The binder covers a patch of β-strands and adjoining loops on a fervidolysin-like N-terminal prodomain domain-containing protein from Haladaptatus. This surface mixes aromatic and aliphatic side chains with polar and charged ones.

The target, possibly one domain of the full protein: MANHGKGDSGRDTVEVNVGYDGTDGKNAAMDAAVEVVREFESLDVVTIRISREDWAELDDHPEIRYVEENGKTGA

The starting binder, a nanobody (VHH) of 117 residues: QLQLVESGGGLVQAGGSLRLSCTASGSYYSIGWFRQGPGKEREFVASIRWASGKTFYVDSVKGRFTISRDNAKNTLYLQMNSLKSEDTAVYYCAALSYIGGSLIEHWGKGTRVTVSS

Here is the predicted structure of the unmutated complex.
Amino acid sequence: MANHGKGDSGRDTVEVNVGYDGTDGKNAAMDAAVEVVREFESLDVVTIRISREDWAELDDHPEIRYVEENGKTGA
Amino acid sequence: QLQLVESGGGLVQAGGSLRLSCTASGSYYSIGWFRQGPGKEREFVASIRWASGKTFYVDSVKGRFTISRDNAKNTLYLQMNSLKSEDTAVYYCAALSYIGGSLIEHWGKGTRVTVSS
Repeated sequence: MANHGKGDSGRDTVEVNVGYDGTDGKNAAMDAAVEVVREFESLDVVTIRISREDWAELDDHPEIRYVEENGKTGA
Repeated sequence: QLQLVESGGGLVQAGGSLRLSCTASGSYYSIGWFRQGPGKEREFVASIRWASGKTFYVDSVKGRFTISRDNAKNTLYLQMNSLKSEDTAVYYCAALSYIGGSLIEHWGKGTRVTVSS
């Protein structure tokens, strides 16, 4: 069965854009994802759904450039 | 459609400097520089977020490259100092922008930087 250490409550998830570095960053983002919404692999960005708990942990990961809520960033 | 036009590439001796420019035709969510060296996969170099102005760099260029922007000209710059032969690559400006609520990627055609010894 799936071996996910991320939050297991789908009801408290948020859609975020994740900028990552290299394969380690990509894997960290994918491992944190409850759902992968869209990949921009050429730009090292993925849009995922993630729990608030996992968001904070991912944002501190050294291979993650940023984690930001999709559609709500200040323009 | 968002268009990205790069300029500023050229031939430079090791230890030298170049400044790349990328003029965007409209708004973007994120924009940055990527490069592809001979026989290598494309790699991220640097980016800046429109709203916050936060900057991000790959470790190999920290302290040598500076990304900045001129909002009046809608132009992104990459100041490249202390250039090394390993920096030889085609440098691409690339952006994500929202179109109809969806992020869409946009790429420039690239500008070649050759660092000679």

Numbering runs sequentially along each chain and follows no antibody scheme. All structures and outcomes here are computed, with nothing measured in a laboratory. Each trial mutates the best design so far, called the parent sequence, and is compared with it.

## Trial 1: W50G

Carrying W50G, the binder is predicted to bind about as well as the parent sequence. The tryptophan rests against target A75, whereas glycine finds no lasting partner, so that contact seems to contribute little here. The mutation is not kept.

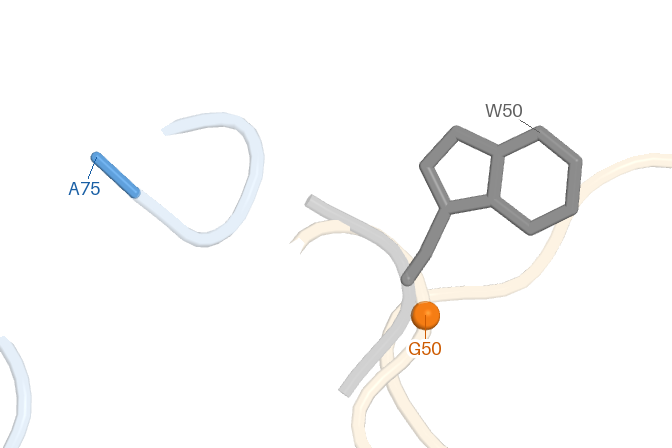
W50G beside target A75, with the old side chain in gray, the new residue in orange and the target's residues in blue. Only one of the repeated predictions is pictured each time, with dashes for its possible hydrogen bonds; the text follows the consensus of the predictions, so the two can differ.

## Trial 2: S102T

The mutation modeled here is S102T, and it appears to leave binding about the same. Serine only grazes target R38. The threonine variant cannot be placed reliably, so the role of its added methyl group is unclear. Serine stays.

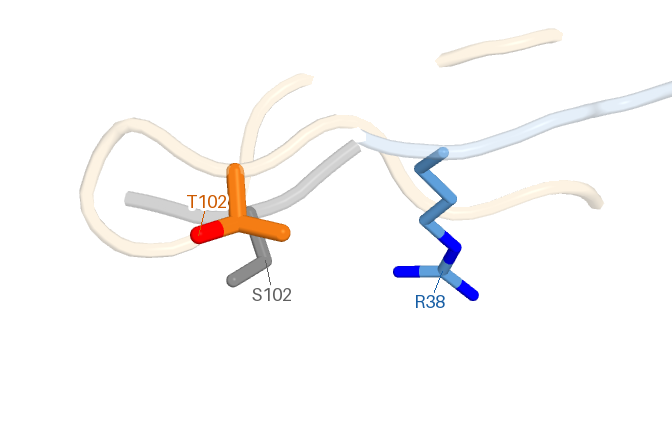
S102T near target R38.

## Trial 3: L96F

If L96F goes ahead, the parent sequence is expected to remain the better binder. Leucine sits against a hydrophobic cluster of target F40, L43 and V45. A larger, rigid ring may fit there poorly, although the variant's position on the target is uncertain. Leucine is retained.

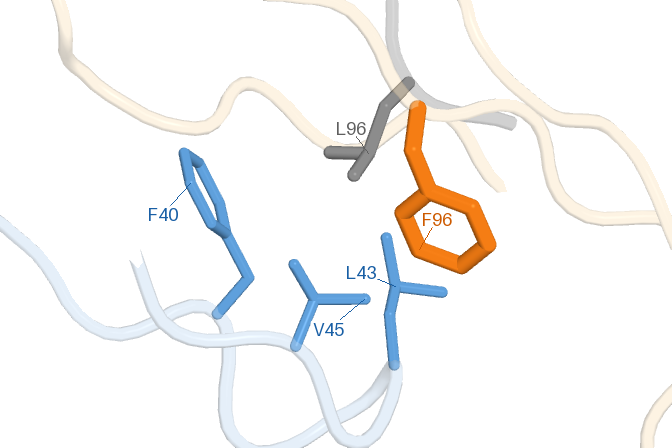
L96F overlaid on the parent's pose, with target F40, L43 and V45.

## Trial 4: R49L

With R49L, predicted binding improves greatly. Arginine lies against target E68 and forms a salt bridge with it; leucine gives up the charge pair but touches both E68 and Y66. Burying a charge costs hydration, so a compact nonpolar group beside the aromatic ring may be worth more than the bridge. R49L enters the parent sequence.

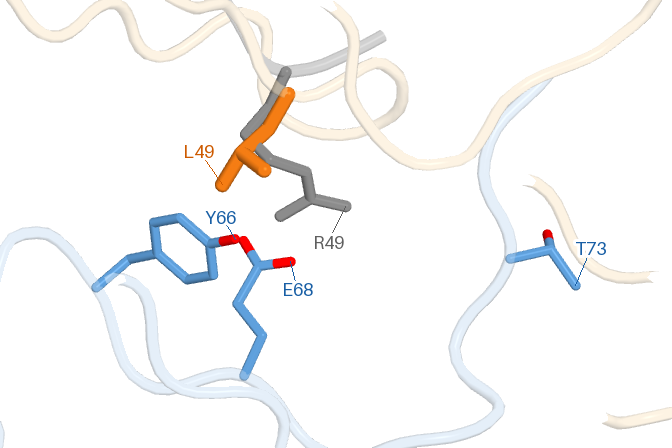
R49L with target Y66, E68 and T73.

## Trial 5: I104E

For binding to the target, I104E is computed to be roughly neutral. Isoleucine brushes target R38, and glutamate makes no persistent contact despite its complementary charge. Binder Y28 loses a backbone hydrogen bond to target A75, and binder W50 leaves target G74 and A75, at no apparent net cost. The mutation is set aside.

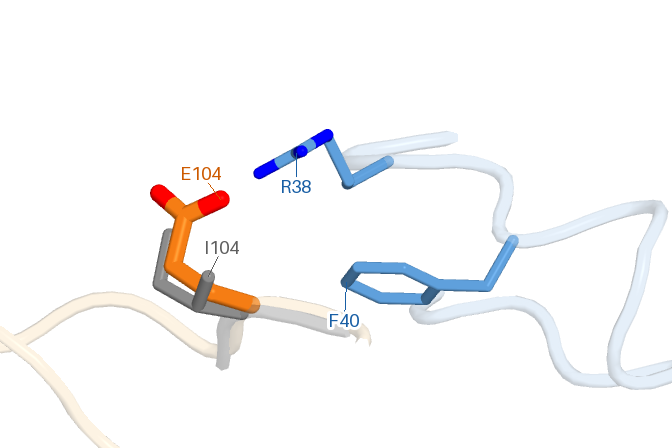
I104E near target R38 and F40.

## Trial 6: E105W

If the binder takes on E105W, its engagement with the target is predicted to be severely impaired. Glutamate lies against target L43. The bulky indole may lack room there, but the variant has no dependable pose to confirm this. Glutamate stays.

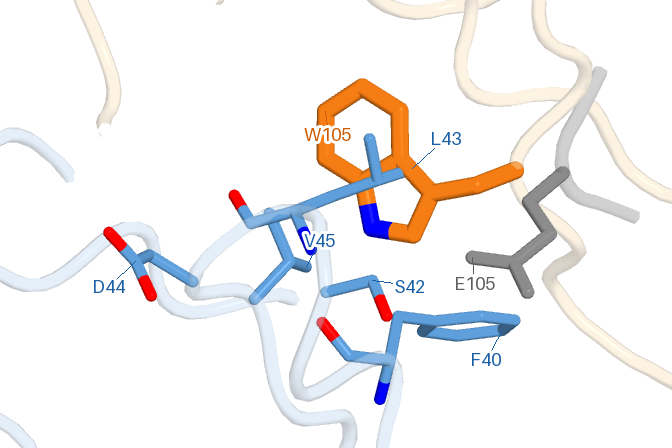
E105W overlaid on the parent's pose, with target F40, S42, L43, D44 and V45.

## Trial 7: G101L

Carrying G101L, the binder improves on the parent sequence in predicted binding. Glycine has no stable contact, while the leucine backbone hydrogen-bonds to target N70, perhaps because a less flexible residue steadies the loop. Binder L103 gains contact with target N17 but loses its backbone hydrogen bond to target R38. Also lost are the hydrogen bond from binder Y29 to target N17 and the contact of binder L49 with target E68. G101L is carried forward.

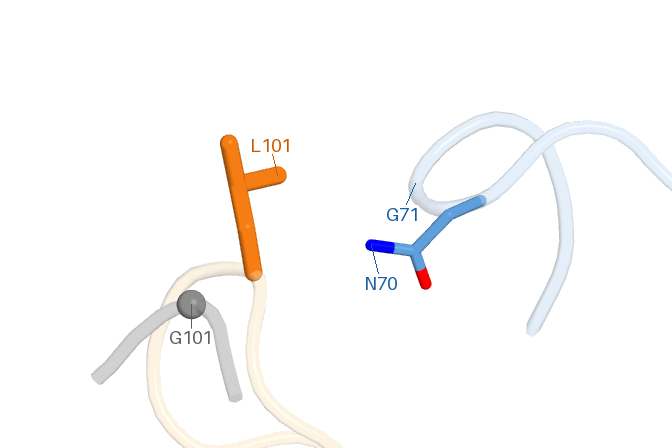
G101L with target N70 and G71.

## Trial 8: S30V

When S30V is modeled, it appears to enhance binding. Serine has no regular partner, and valine only just reaches target Y66, so the benefit may be indirect. Binder Y29 now meets target Y66, binder R42 hydrogen-bonds to target S42, and binder A94 touches target L43, although binder L103 leaves target N17. S30V joins the parent sequence.

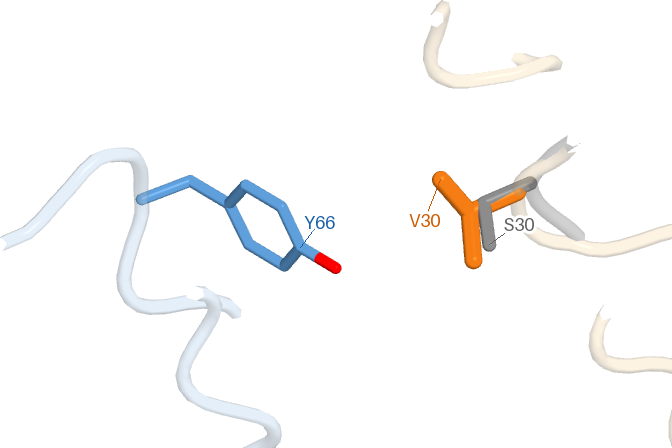
S30V beside target Y66.

## Trial 9: W50A

If W50A is introduced, the parent sequence is expected to be the better binder. Neither residue holds a steady contact with the target in this background, and glycine was tolerated in the starting one. The contacts do not explain the loss, and tryptophan stays.

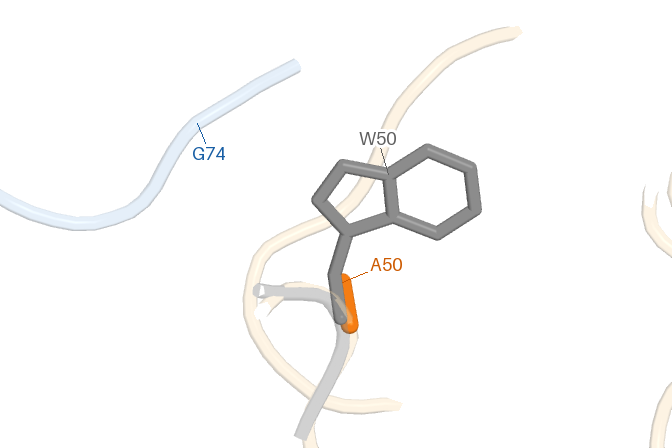
W50A near target G74.

## Trial 10: F56Y

With F56Y, predicted binding suffers badly. Both rings lie against target R65 and Y66, so the contacts offer no clear cause. One possibility is that the added hydroxyl sheds water without finding a partner. Phenylalanine is retained.

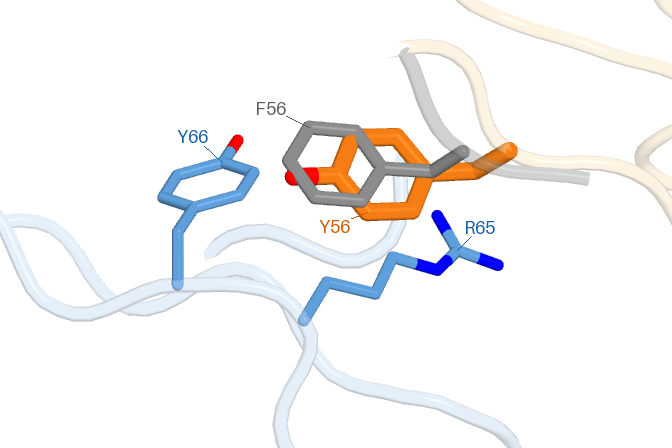
F56Y with target R65 and Y66.

## Trial 11: Y98H

For computed binding, Y98H is highly detrimental. Tyrosine nestles against target N70 and G71, hydrogen-bonding to N17, N70 and the G71 backbone. Histidine merely skims N70 and is probably too short to sustain that network. Binder Y29 also loses its contacts with target N17, Y66 and E68. New contacts from binder Y29, V30 and L103 to target G71, Y66 and T47, respectively, apparently fail to compensate. Tyrosine stays.

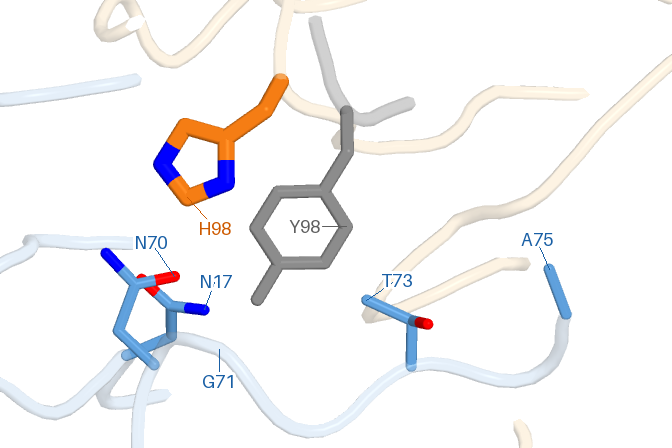
Y98H with target N17, N70, G71, T73 and A75.

## Trial 12: E105W again

If the binder takes on E105W now, with L101 and V30 in place, its engagement is again predicted to be severely impaired. Glutamate still touches target L43, and the variant again lacks a well-defined pose. The repeat suggests that the position itself is unsuited to tryptophan, and the mutation is dropped.

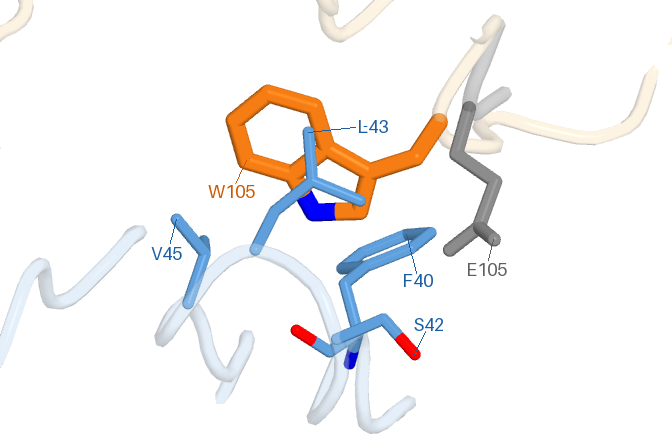
E105W overlaid on the current parent's pose, with target F40, S42, L43 and V45.

## Trial 13: L49Y

Carrying L49Y, the binder falls far below the parent sequence in predicted binding. Tyrosine keeps leucine's contacts with target Y66 and E68 and adds a hydrogen bond to E68. Binder Y29 also settles against E68, but binder F56 loses target Y66, suggesting that the new ring crowds its neighbor. As with arginine, a polar bond to E68 seems a poor exchange for a compact fit. Leucine stays.

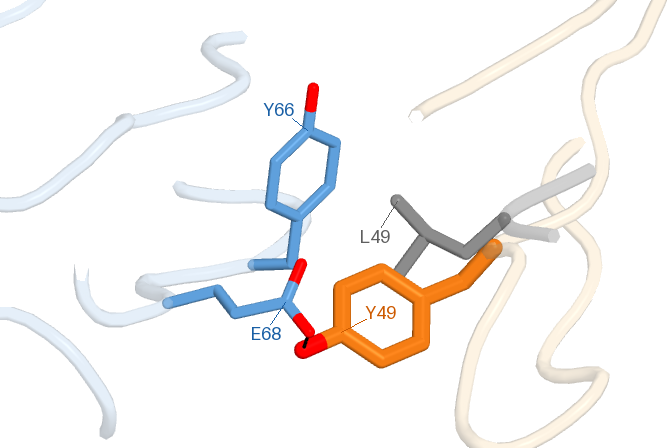
L49Y with target Y66 and E68.

## Trial 14: L103I

The mutation modeled here is L103I, and it appears to impair binding sharply. Both isomers touch target F40, and isoleucine restores a backbone hydrogen bond to target R38. However, binder R42, A51 and A94 lose their respective links to target S42, T73 and L43. Branching closer to the backbone may shift the loop and, with it, the binder's seating. Leucine is retained.

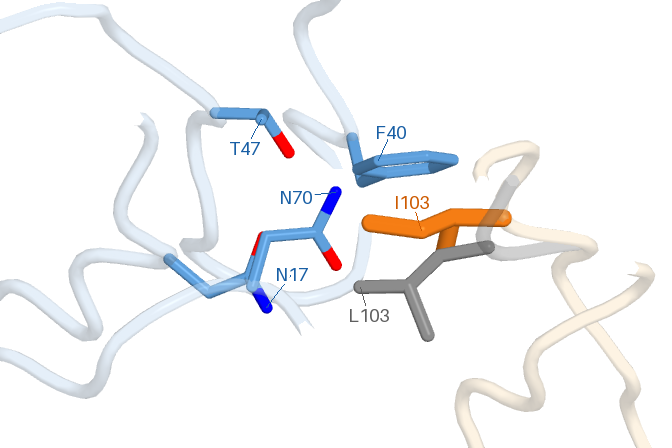
L103I with target N17, F40, T47 and N70.

## Trial 15: Y98F

If Y98F goes ahead, the parent sequence is expected to be much the better binder. Without its hydroxyl, the ring loses its hydrogen bonds to target N17, N70 and G71 and rests on target A75 instead. Binder R42 also loses its hydrogen bond to target S42. Together with Y98H, this suggests that the site needs both tyrosine's reach and its hydroxyl. Tyrosine stays.

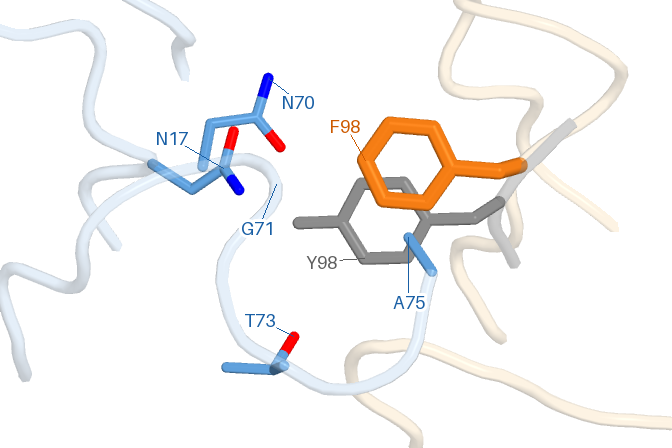
Y98F with target N17, N70, G71, T73 and A75.

## Trial 16: I104P

With I104P, modeled binding suffers heavily. Isoleucine makes only glancing contact with target R38 and F40, and the variant's placement is unresolved. Since glutamate was tolerated, the likelier cause is proline's constrained backbone and missing amide hydrogen. The mutation is not kept.

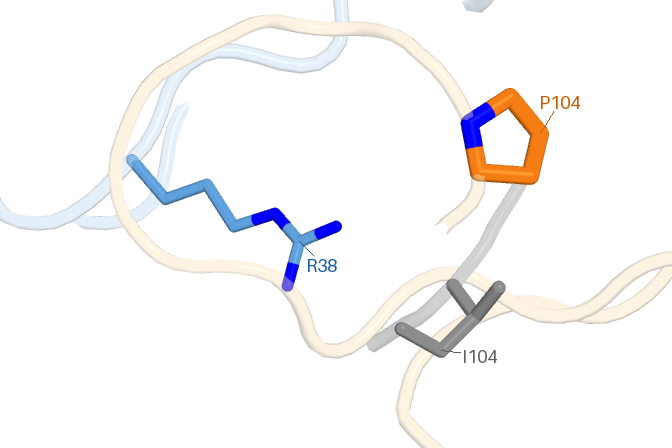
I104P near target R38.

## Trial 17: L96Y

For predicted binding, L96Y is strongly detrimental. Leucine contacts target F40, L43 and V45, while the tyrosine variant yields no trustworthy pose. As with phenylalanine, the ring may be too bulky, and a hydroxyl would suit this nonpolar cluster poorly. Leucine stays.

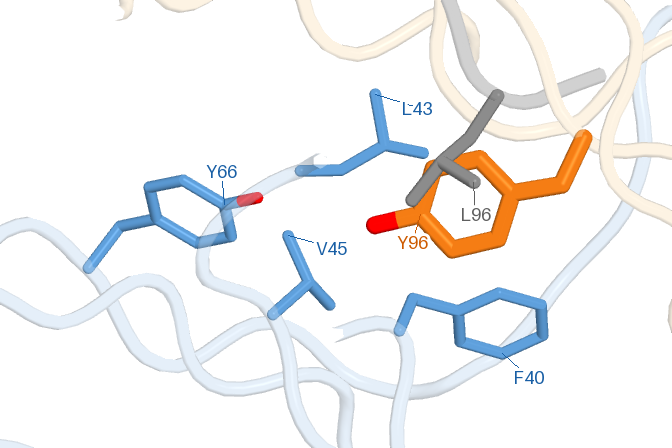
L96Y overlaid on the parent's pose, with target F40, L43, V45 and Y66.

## The resulting design

The best design of the series carries S30V+R49L+G101L. It has a confidently modeled interface and is predicted to bind far better than the starting nanobody.

Its sequence: QLQLVESGGGLVQAGGSLRLSCTASGSYYVIGWFRQGPGKEREFVASILWASGKTFYVDSVKGRFTISRDNAKNTLYLQMNSLKSEDTAVYYCAALSYIGLSLIEHWGKGTRVTVSS

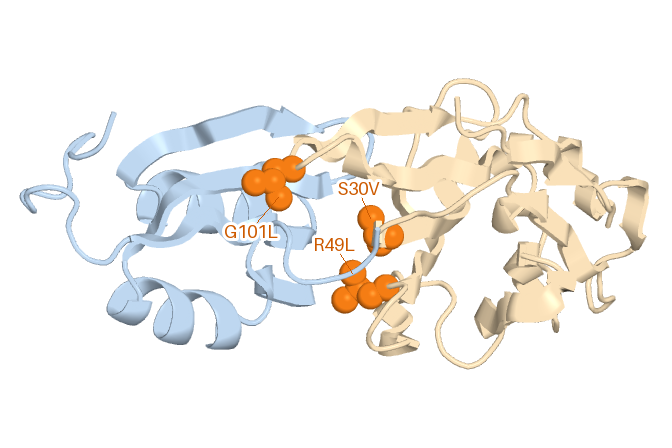
The whole complex, with the target in pale blue, the binder in pale orange and the side chains of S30V+R49L+G101L as orange spheres.

## What this target wants from a binder

The predictions favor leucine at binder positions 96 and 103, the first against target F40, L43 and V45 and the second against F40. Binder F34, A94, E105 and W107 also gather around target L43, though only E105 is varied here. Across target R65, Y66 and E68, the preference is for a compact nonpolar residue at binder position 49 and phenylalanine at 56. Target N17, N70 and G71 call for hydrogen bonds, supplied by tyrosine at binder position 98 and supported by the backbone of leucine at 101. Valine at binder position 30 helps, perhaps through its neighbor Y29.

In the binder, the predictions disfavor aromatic rings at 96, arginine or tyrosine at 49, tryptophan at 105, proline at 104, histidine at 98 and, for unclear reasons, alanine at 50. Even conservative mutations deserve caution: adding a hydroxyl at 56, removing one at 98 or moving a branch at 103 each brings a large loss in predicted binding.